An antibody Fv against a Bacteroidales DUF4250 protein

An isoleucine on a helix near the C-terminus of the target, a DUF4250 domain-containing protein from a Bacteroidales bacterium, lay where the two chains of the starting antibody met. The structures and effects described here were predicted by a model, and none was tested experimentally.

Target: MKTKDDAYAAFERLMNEKEIFRDETLSFEDICAEAGADPEELEKRLIAELGYRGEELVSAYRRIEKVP

Starting Fv: VH: QVQLQQSGPELVKPGASVKISCKASGYTFTDYAMSWVKQRPGEGPEWIGRILPDDGFTSSTGKFKDKATLTADKSSNTAYIHLSSLTSEDSAVYFCAREGEDYTLDYWGQGTTLTVSS VL: DIQMTQSPASLSASVGEAVTITCRLSENILTEIAWYQQKQGKSPQLLVYRDSNLAEGVPSRFSGSGSGTQFSLKINSLQPEDFGTYYCQHTLGITLTFGGGTKLEIK

Predicted complex (target, then binder):
């Protein structure tokens, strides 16, 4: 079955539209909770699609988005 | 006027390594990420990865993790891509490009042609 | 896997005509898109960012639109200098992904 994962879309919305990564008190697990996502399942997809573990991805967003 | 000047073309044998340079001018080098892009003849661009020159942080796709190493020299405003264990699949034009807002590539180097021939 | 499909792969048009190039994602991942023009033998140049904003110096005959899974680049009143290959670009997470391209030939 190939359909958009609602949890992945919610995570992407939080990261890209709400920029939740800017709140450095939130871990990947915290962001998953906000998205209604299972951290283990979302992390498997992130590794498959992007090659990042969850905390690595959040950290990368924070470092990259510091650059103007 | 932003400028990205790349090193000249390379002709190398399989199994060798090559280092391509990209010298930046016209802006503050450490304020922007630098991307590298591969383009084989007749194909579209393929993003390799980026480096943040300020602290040396890199990210790249899994395809290029073992092939490409990205570095930057802040004192010379120069980014580098090191390509190892070259095969004919690595023959392409390689571009550096500055990352602007929203992960766009707003200024591009002129490209460096790499030819790997036996 | 999320797929990005550009269409058409190529097209021919006359000077003065309007053309539309399309980029489609297989899923709505809430990403914004950029468009690039590449002339033969040259590096790509940014035309559009954030779906619809023109890059500095880009003529107003270019316009971008779309949202969700389908995005378009329109060129009104086509000029001889507009021929070349056009690429869309999405960001998946922090990874940049280019479409397969649309080659525009002037009749």
């Amino acid at each position: 079955m190939k359909t958009k994962d609602d949890a992945y879309a919610a995570f992407e919305r939080l990261m890209n539209e709400k920029e939740i990564f800017r709140d450095e008190t939130l871990s990947f697990e915290d962001i998953c909770a906000e998205a209604g996502a299972d951290p283990e399942e979302l992390e498997k997809r992130l590794i498959a699609e992007l090659g990042y573990r969850g905390e690595e991805l959040v950290s990368a967003y924070r470092r990259i988005e510091k650059v103007p | 006027q932003v400028q990205l000047q790349q090193s000249g073309p390379e002709l190398v044998k399989p199994g060798a390594s090559v280092k391509i340079s990209c010298k930046a001018s016209g802006y503050t080098f450490t304020d922007y990420a630098m991307s590298w892009v591969k383009q084989r003849p007749g194909e579209g661009p393929e993003w390799i990865g980026r480096i943040l020159p300020d602290d040396g942080f890199t990210s790249s796709t899994g395809k290029f993790k073992d092939k490409a190493t990205l570095t930057a020299d802040k004192s010379s405003n120069t980014a580098y891509i090191h390509l190892s264990s070259l095969t004919s699949e690595d023959s392409a034009v390689y571009f550096c490009a500055r990352e602007g807002e929203d992960y766009t590539l707003d200024y591009w180097g002129q490209g460096t042609t790499l030819t790997v021939s036996s | 896997d999320i797929q990005m499909t550009q269409s058409p792969a190529s097209l021919s048009a006359s000077v003065g005509e309007a053309v539309t190039i399309t980029c489609r994602l297989s899923e709505n991942i809430l990403t914004e898109i950029a468009w690039y023009q590449q002339k033969q033998g040259k590096s790509p140049q940014l035309l559009v960012y954030r779906d619809s904003n023109l890059a500095e110096g880009v003529p107003s005959r270019f316009s971008g639109s779309g949202s969700g899974t389908q995005f378009s680049l329109k060129i009104n009143s086509l000029q001889p200098e507009d021929f070349g290959t056009y690429y869309c670009q999405h960001t998946l997470g922090i990874t940049l992904t280019f479409g397969g391209g649309t080659k525009l030939e002037i009749k």

Antibody residues are marked HC (heavy chain) or LC (light chain) and numbered sequentially along each chain; unmarked residues belong to the target. The isoleucine, I64, was surrounded by HC CDR-H2, HC Y103 and LC I94, while the light chain extended toward Y8, R13 and R45. Each mutant was compared with the parent sequence, the best design up to that point.

The first mutant combined HC Y32N, R50F and F57L, and predicted affinity fell. In CDR-H2, HC R50 had rested against I64 and HC F57 had covered A60, R63 and I64; HC Y32, in CDR-H1, had no steady contact. The mutant could not be placed reliably. Reshaping the cover over I64 may have been responsible, but the substitutions were not separated.

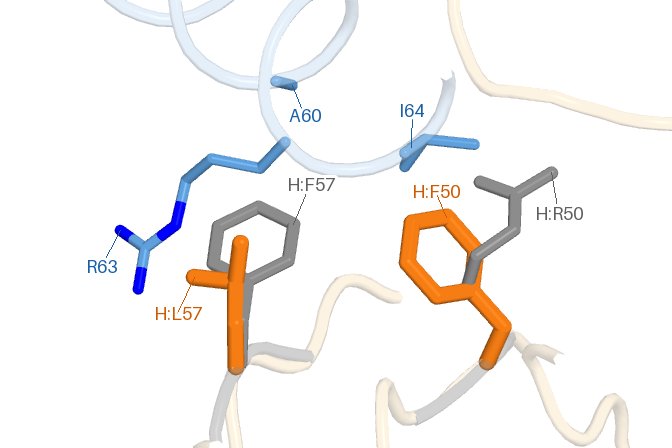
HC F57L and R50F near A60, R63 and I64, with the mutant laid onto the earlier pose (old side chains gray, new orange, target residues blue). These views use one predicted model apiece and draw its polar contacts as dashes; the text follows the consensus of the predictions, so the two can differ.

HC Y103R with LC E27N was predicted to impair binding. HC Y103, in CDR-H3, had touched I64 and E65 and hydrogen-bonded to the latter, while LC E27, in CDR-L1, formed a salt bridge with R45. No dependable pose emerged. Arginine lacks the aromatic ring and asparagine the negative charge, and either loss could have mattered.

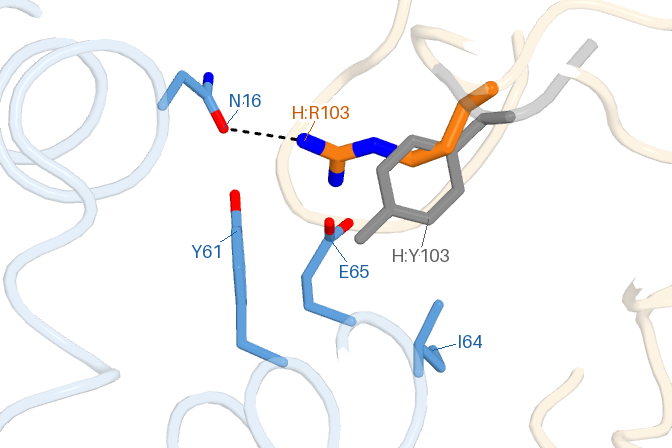
HC Y103R with target N16, Y61, I64 and E65.

The single substitution LC L92N, in CDR-L3, reduced predicted binding. The leucine had lain against Y8 and L50, whereas the mutant had no well-defined position. A small amide probably offered too little surface to these hydrophobic neighbors.

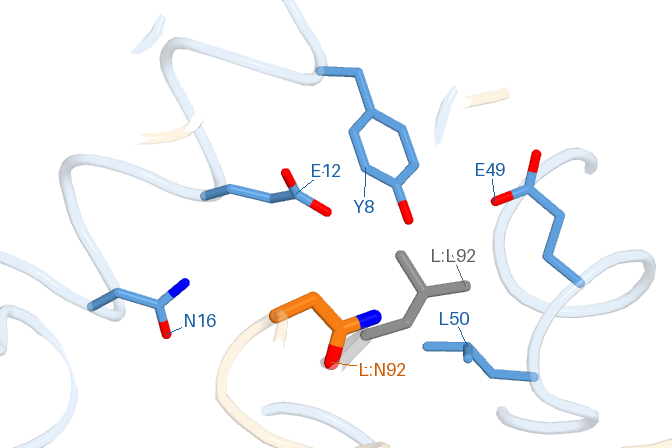
LC L92N beside target Y8, E12, N16, E49 and L50.

LC I94F, in the same loop, was predicted to be damaging. The isoleucine had nestled among Y52, L57, Y61 and I64, and with phenylalanine the complex became uncertain. Since both side chains are hydrophobic, size or shape was the likely problem.

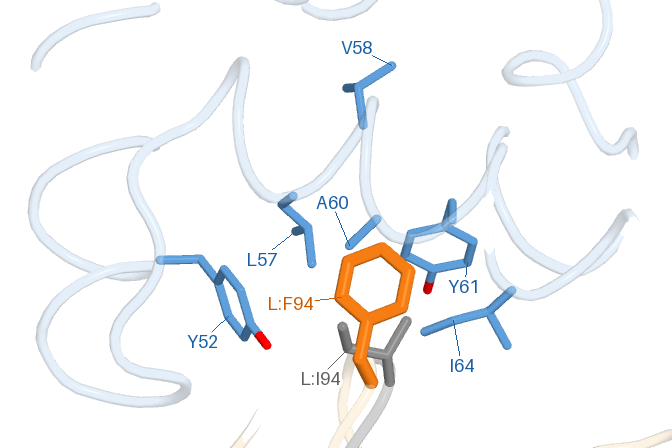
LC I94F, laid onto the earlier pose, among target Y52, L57, V58, A60, Y61 and I64.

With LC G93A, predicted affinity rose. The glycine had made a backbone hydrogen bond to Y61. Alanine instead made one to E12 and lay against L57 and Y61, suggesting that its methyl group filled a small hydrophobic space. This mutant became the parent sequence.

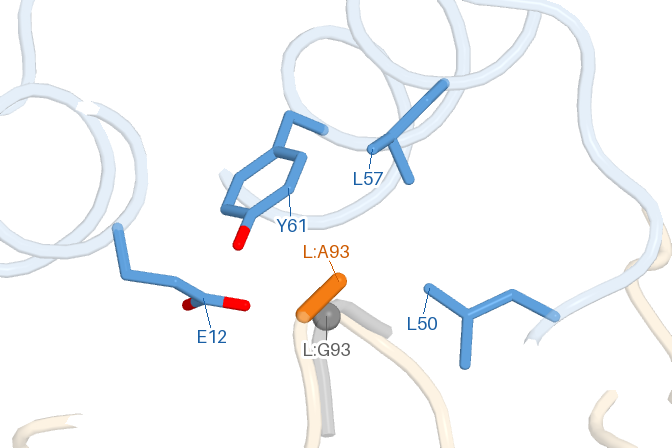
LC G93A with target E12, L50, L57 and Y61.

HC Y103S was predicted to be severely damaging. The tyrosine had contacted I64 and E65, and no convincing complex remained without it. Serine keeps a hydroxyl but is probably too short to cover I64 or reach E65.

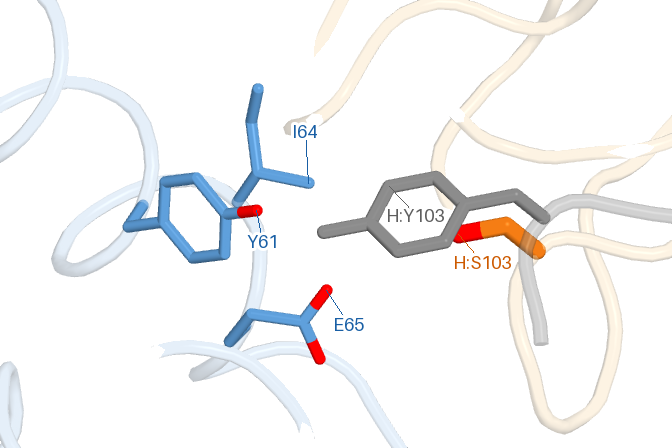
HC Y103S near target Y61, I64 and E65.

Pairing LC E27A with A93D lowered predicted affinity. LC E27 had been bridged to R45, though also close to the like-charged D5, and LC A93 had contacted E12, L57 and Y61. The mutant's placement was unresolved. Losing the salt bridge and putting a carboxylate near E12 and a hydrophobic patch were both plausible causes.

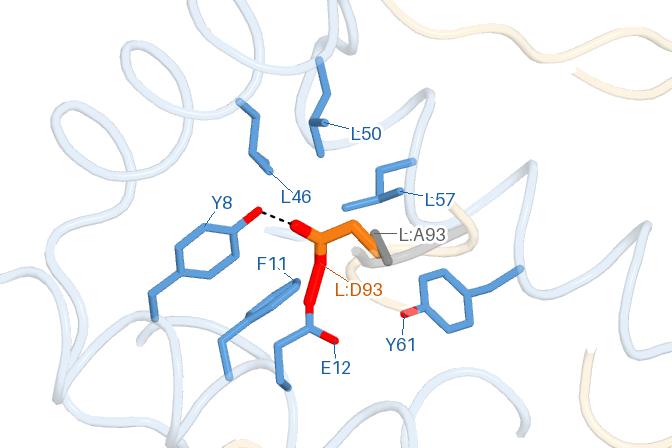
LC A93D amid target Y8, F11, E12, L46, L50, L57 and Y61.

For HC D54H with Y103N, predicted binding was greatly reduced. In this parent sequence HC D54, in CDR-H2, formed a salt bridge with K66, and HC Y103 still engaged I64 and E65. The mutant yielded no trustworthy pose, consistent with the serine result, although the lost charge may have contributed.

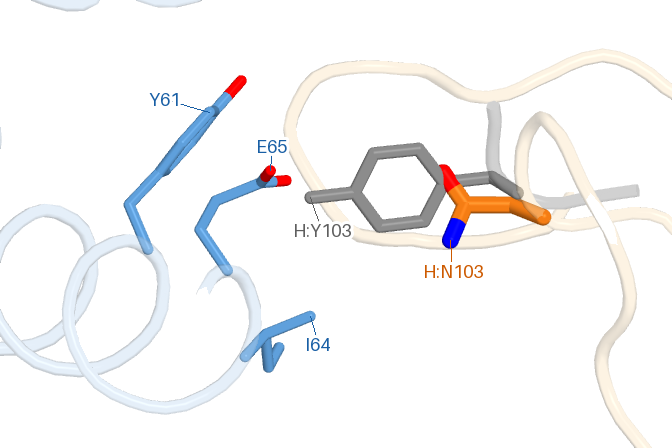
HC Y103N alongside target Y61, I64 and E65.

HC L52M, LC L30V and LC T95R together were predicted to impair binding badly. The original residues had touched R63 and I64 (HC L52), A9 and R13 (LC L30), and L50 (LC T95). The model could not settle on a complex. Valine has less reach than leucine and arginine may have suited L50 poorly, but neither was examined alone.

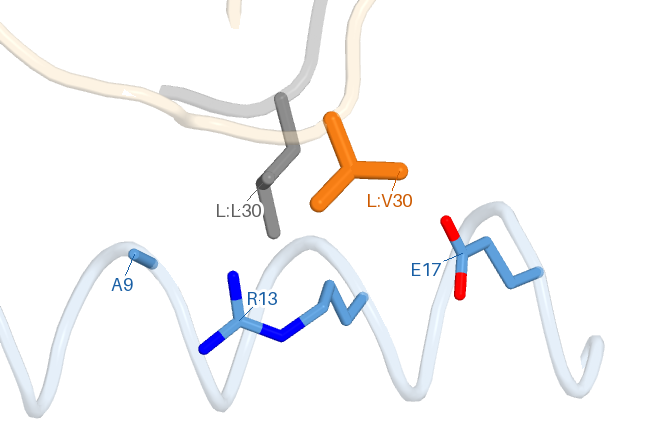
LC L30V facing target A9, R13 and E17.

The next mutant carried HC L52R with LC I29T and L30V, and predicted affinity fell steeply. Besides altering the same two leucines, it replaced an isoleucine that had leaned on Y8. Its orientation was uncertain. A positive charge beside R63 and smaller side chains in CDR-L1 could each have been costly.

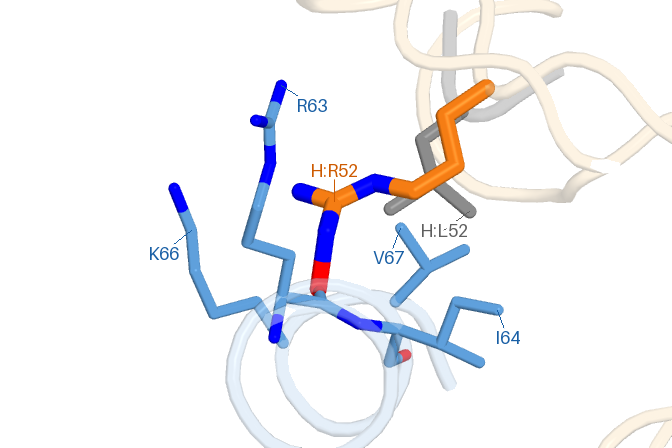
HC L52R near target R63, I64, K66 and V67.

The combination of HC F57W, LC L30H and LC L92H was predicted to be highly advantageous. The tryptophan covered A60, R63 and I64, as phenylalanine had. Where leucine had touched only A9 and R13, LC H30 also reached E12 and E17, hydrogen-bonding to E17 and the A9 backbone and, through its own backbone, to N16. LC H92 kept the contact with L50, added E49 and hydrogen-bonded to Y8. LC I29 gained a backbone bond to N16, while HC L52 lost I64 and LC A93 lost its bond to E12.

Histidine offers both a flat surface and hydrogen-bonding nitrogens, which probably suited this partly polar face, although the gain belonged to the substitutions as a set. All three were carried forward.

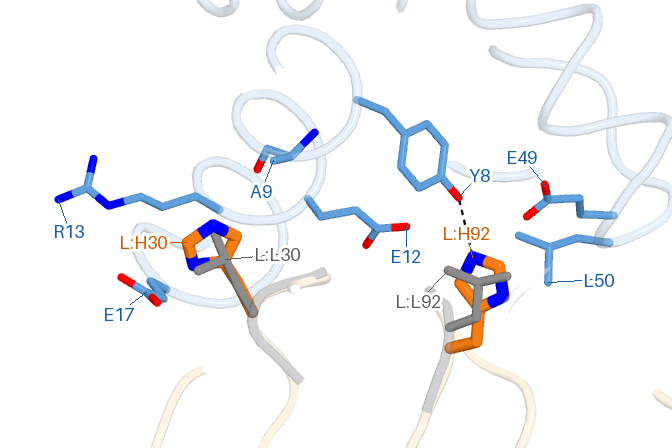
LC L30H and L92H with target Y8, A9, E12, R13, E17, E49 and L50.

The reversion LC A93G improved predicted binding and was retained. Glycine gave up alanine's contacts with L57 and Y61 but restored the backbone hydrogen bond to Y61. Elsewhere, LC D1 came against E49 and LC H30 lost its bond to N16. Alanine's earlier advantage apparently depended on its surroundings, perhaps on the E12 bond that had since disappeared.

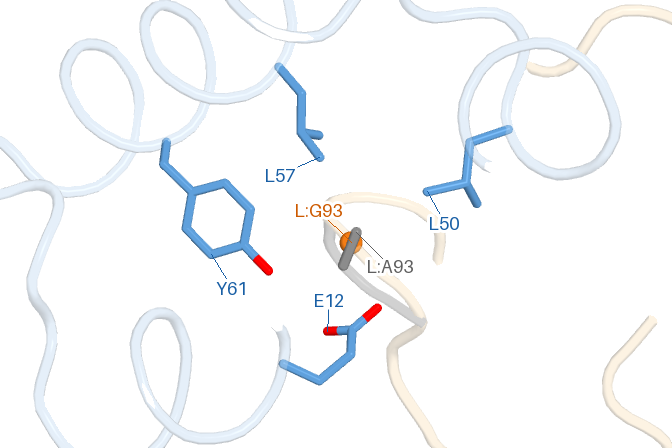
LC A93G beside target E12, L50, L57 and Y61.

Predicted affinity rose with LC E32Y and T91F. Neither original residue had a steady contact. LC F91, in CDR-L3, now lay against N16, while LC Y32, in CDR-L1, only grazed N16 and E17. LC H30 also gained contact with A9 and recovered its N16 bond. The rings may have extended the interface and steadied the loop, and the pair entered the parent sequence.

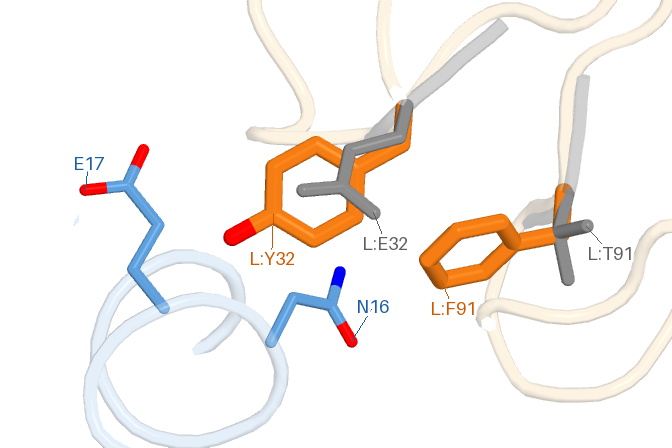
LC T91F and E32Y near target N16 and E17.

HC L52R with LC E27D and I94E was predicted to be very damaging. The Fv adopted a different pose, in which HC R52 and LC D27 had no steady partners in place of R63 and R45. LC E94 left the pocket of Y52, L57, A60, Y61 and I64 to touch A33 and form a backbone hydrogen bond with E34. The cost of burying a charge in that pocket was one likely cause.

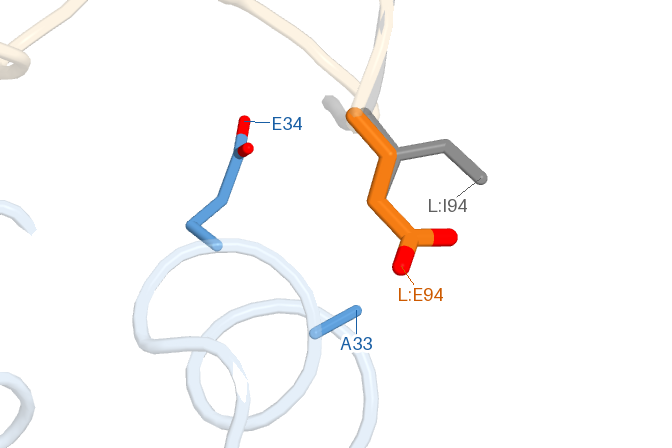
LC I94E with target A33 and E34, the old binder laid onto the new pose.

LC H92F reduced predicted binding. Phenylalanine kept the contacts with Y8, E49 and L50 and added E12, but could not hydrogen-bond to Y8. LC D1 also stopped resting against E49, and LC I29 against E12. Taken with the earlier asparagine result, this suggested that the position benefited from both bulk and a polar group.

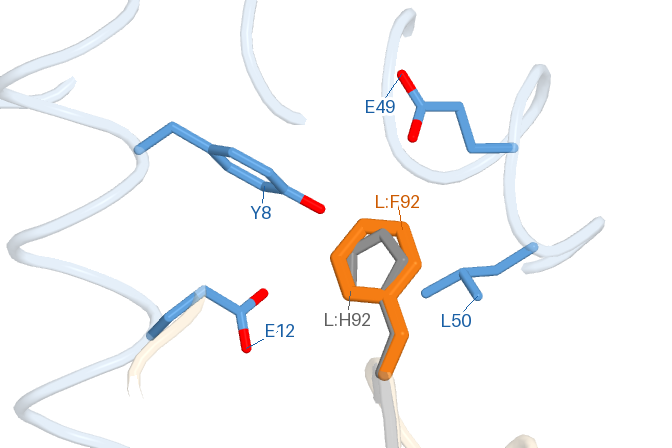
LC H92F among target Y8, E12, E49 and L50.

Under HC D55L, HC Y103H and LC I94F, predicted affinity dropped sharply. The substitutions removed a salt bridge to R63, the tyrosine bonded to E65 and the pocket-filling isoleucine, and no reliable pose was found. LC I94F had been unfavorable alone, but its share here was unknown.

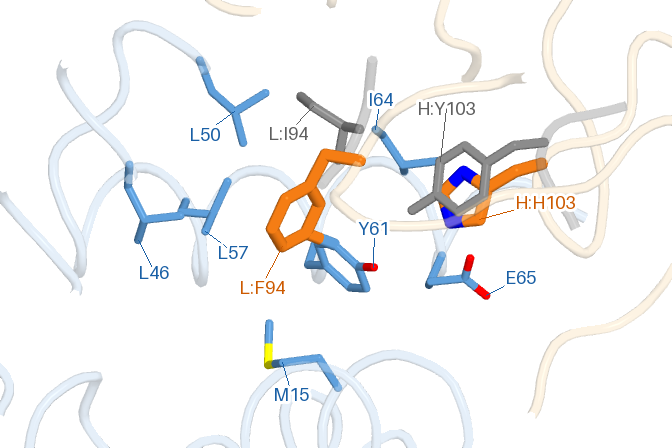
LC I94F and HC Y103H with target M15, L46, L50, L57, Y61, I64 and E65.

The best design therefore carried HC F57W and LC L30H, E32Y, T91F and L92H. Its interface was modelled with confidence, and its predicted binding was greatly improved over the start.

Final Fv: VH: QVQLQQSGPELVKPGASVKISCKASGYTFTDYAMSWVKQRPGEGPEWIGRILPDDGWTSSTGKFKDKATLTADKSSNTAYIHLSSLTSEDSAVYFCAREGEDYTLDYWGQGTTLTVSS VL: DIQMTQSPASLSASVGEAVTITCRLSENIHTYIAWYQQKQGKSPQLLVYRDSNLAEGVPSRFSGSGSGTQFSLKINSLQPEDFGTYYCQHFHGITLTFGGGTKLEIK

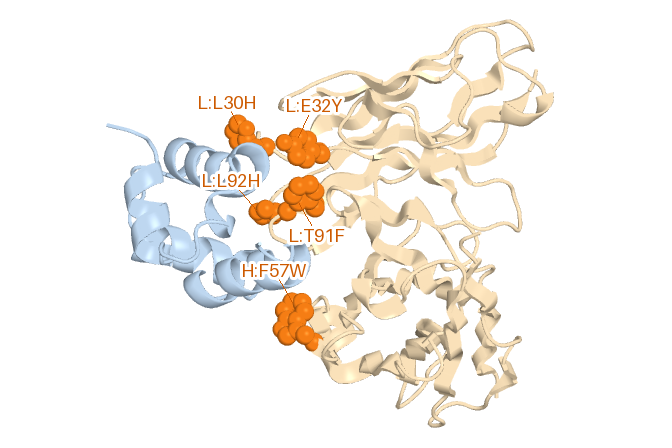
The final complex, with the target pale blue, the Fv pale orange and side chains that differ from the start as orange spheres.

Around I64, the predictions favored isoleucine at LC 94 for the hydrophobic pocket, tyrosine at HC 103 to reach E65, and an aromatic ring at HC 57. On the more polar face, they favored histidine at LC 92 against Y8 and, as parts of combined changes, histidine at LC 30 and aromatic residues at LC 32 and 91, near N16 and E17. LC 93 did best small, with glycine preferred in the final setting. The salt bridges from HC D55 to R63 and LC E27 to R45 appeared worth keeping, though neither was probed alone. The predictions argued against a ring or charge at LC 94, a small polar residue at HC 103, and asparagine or phenylalanine at LC 92.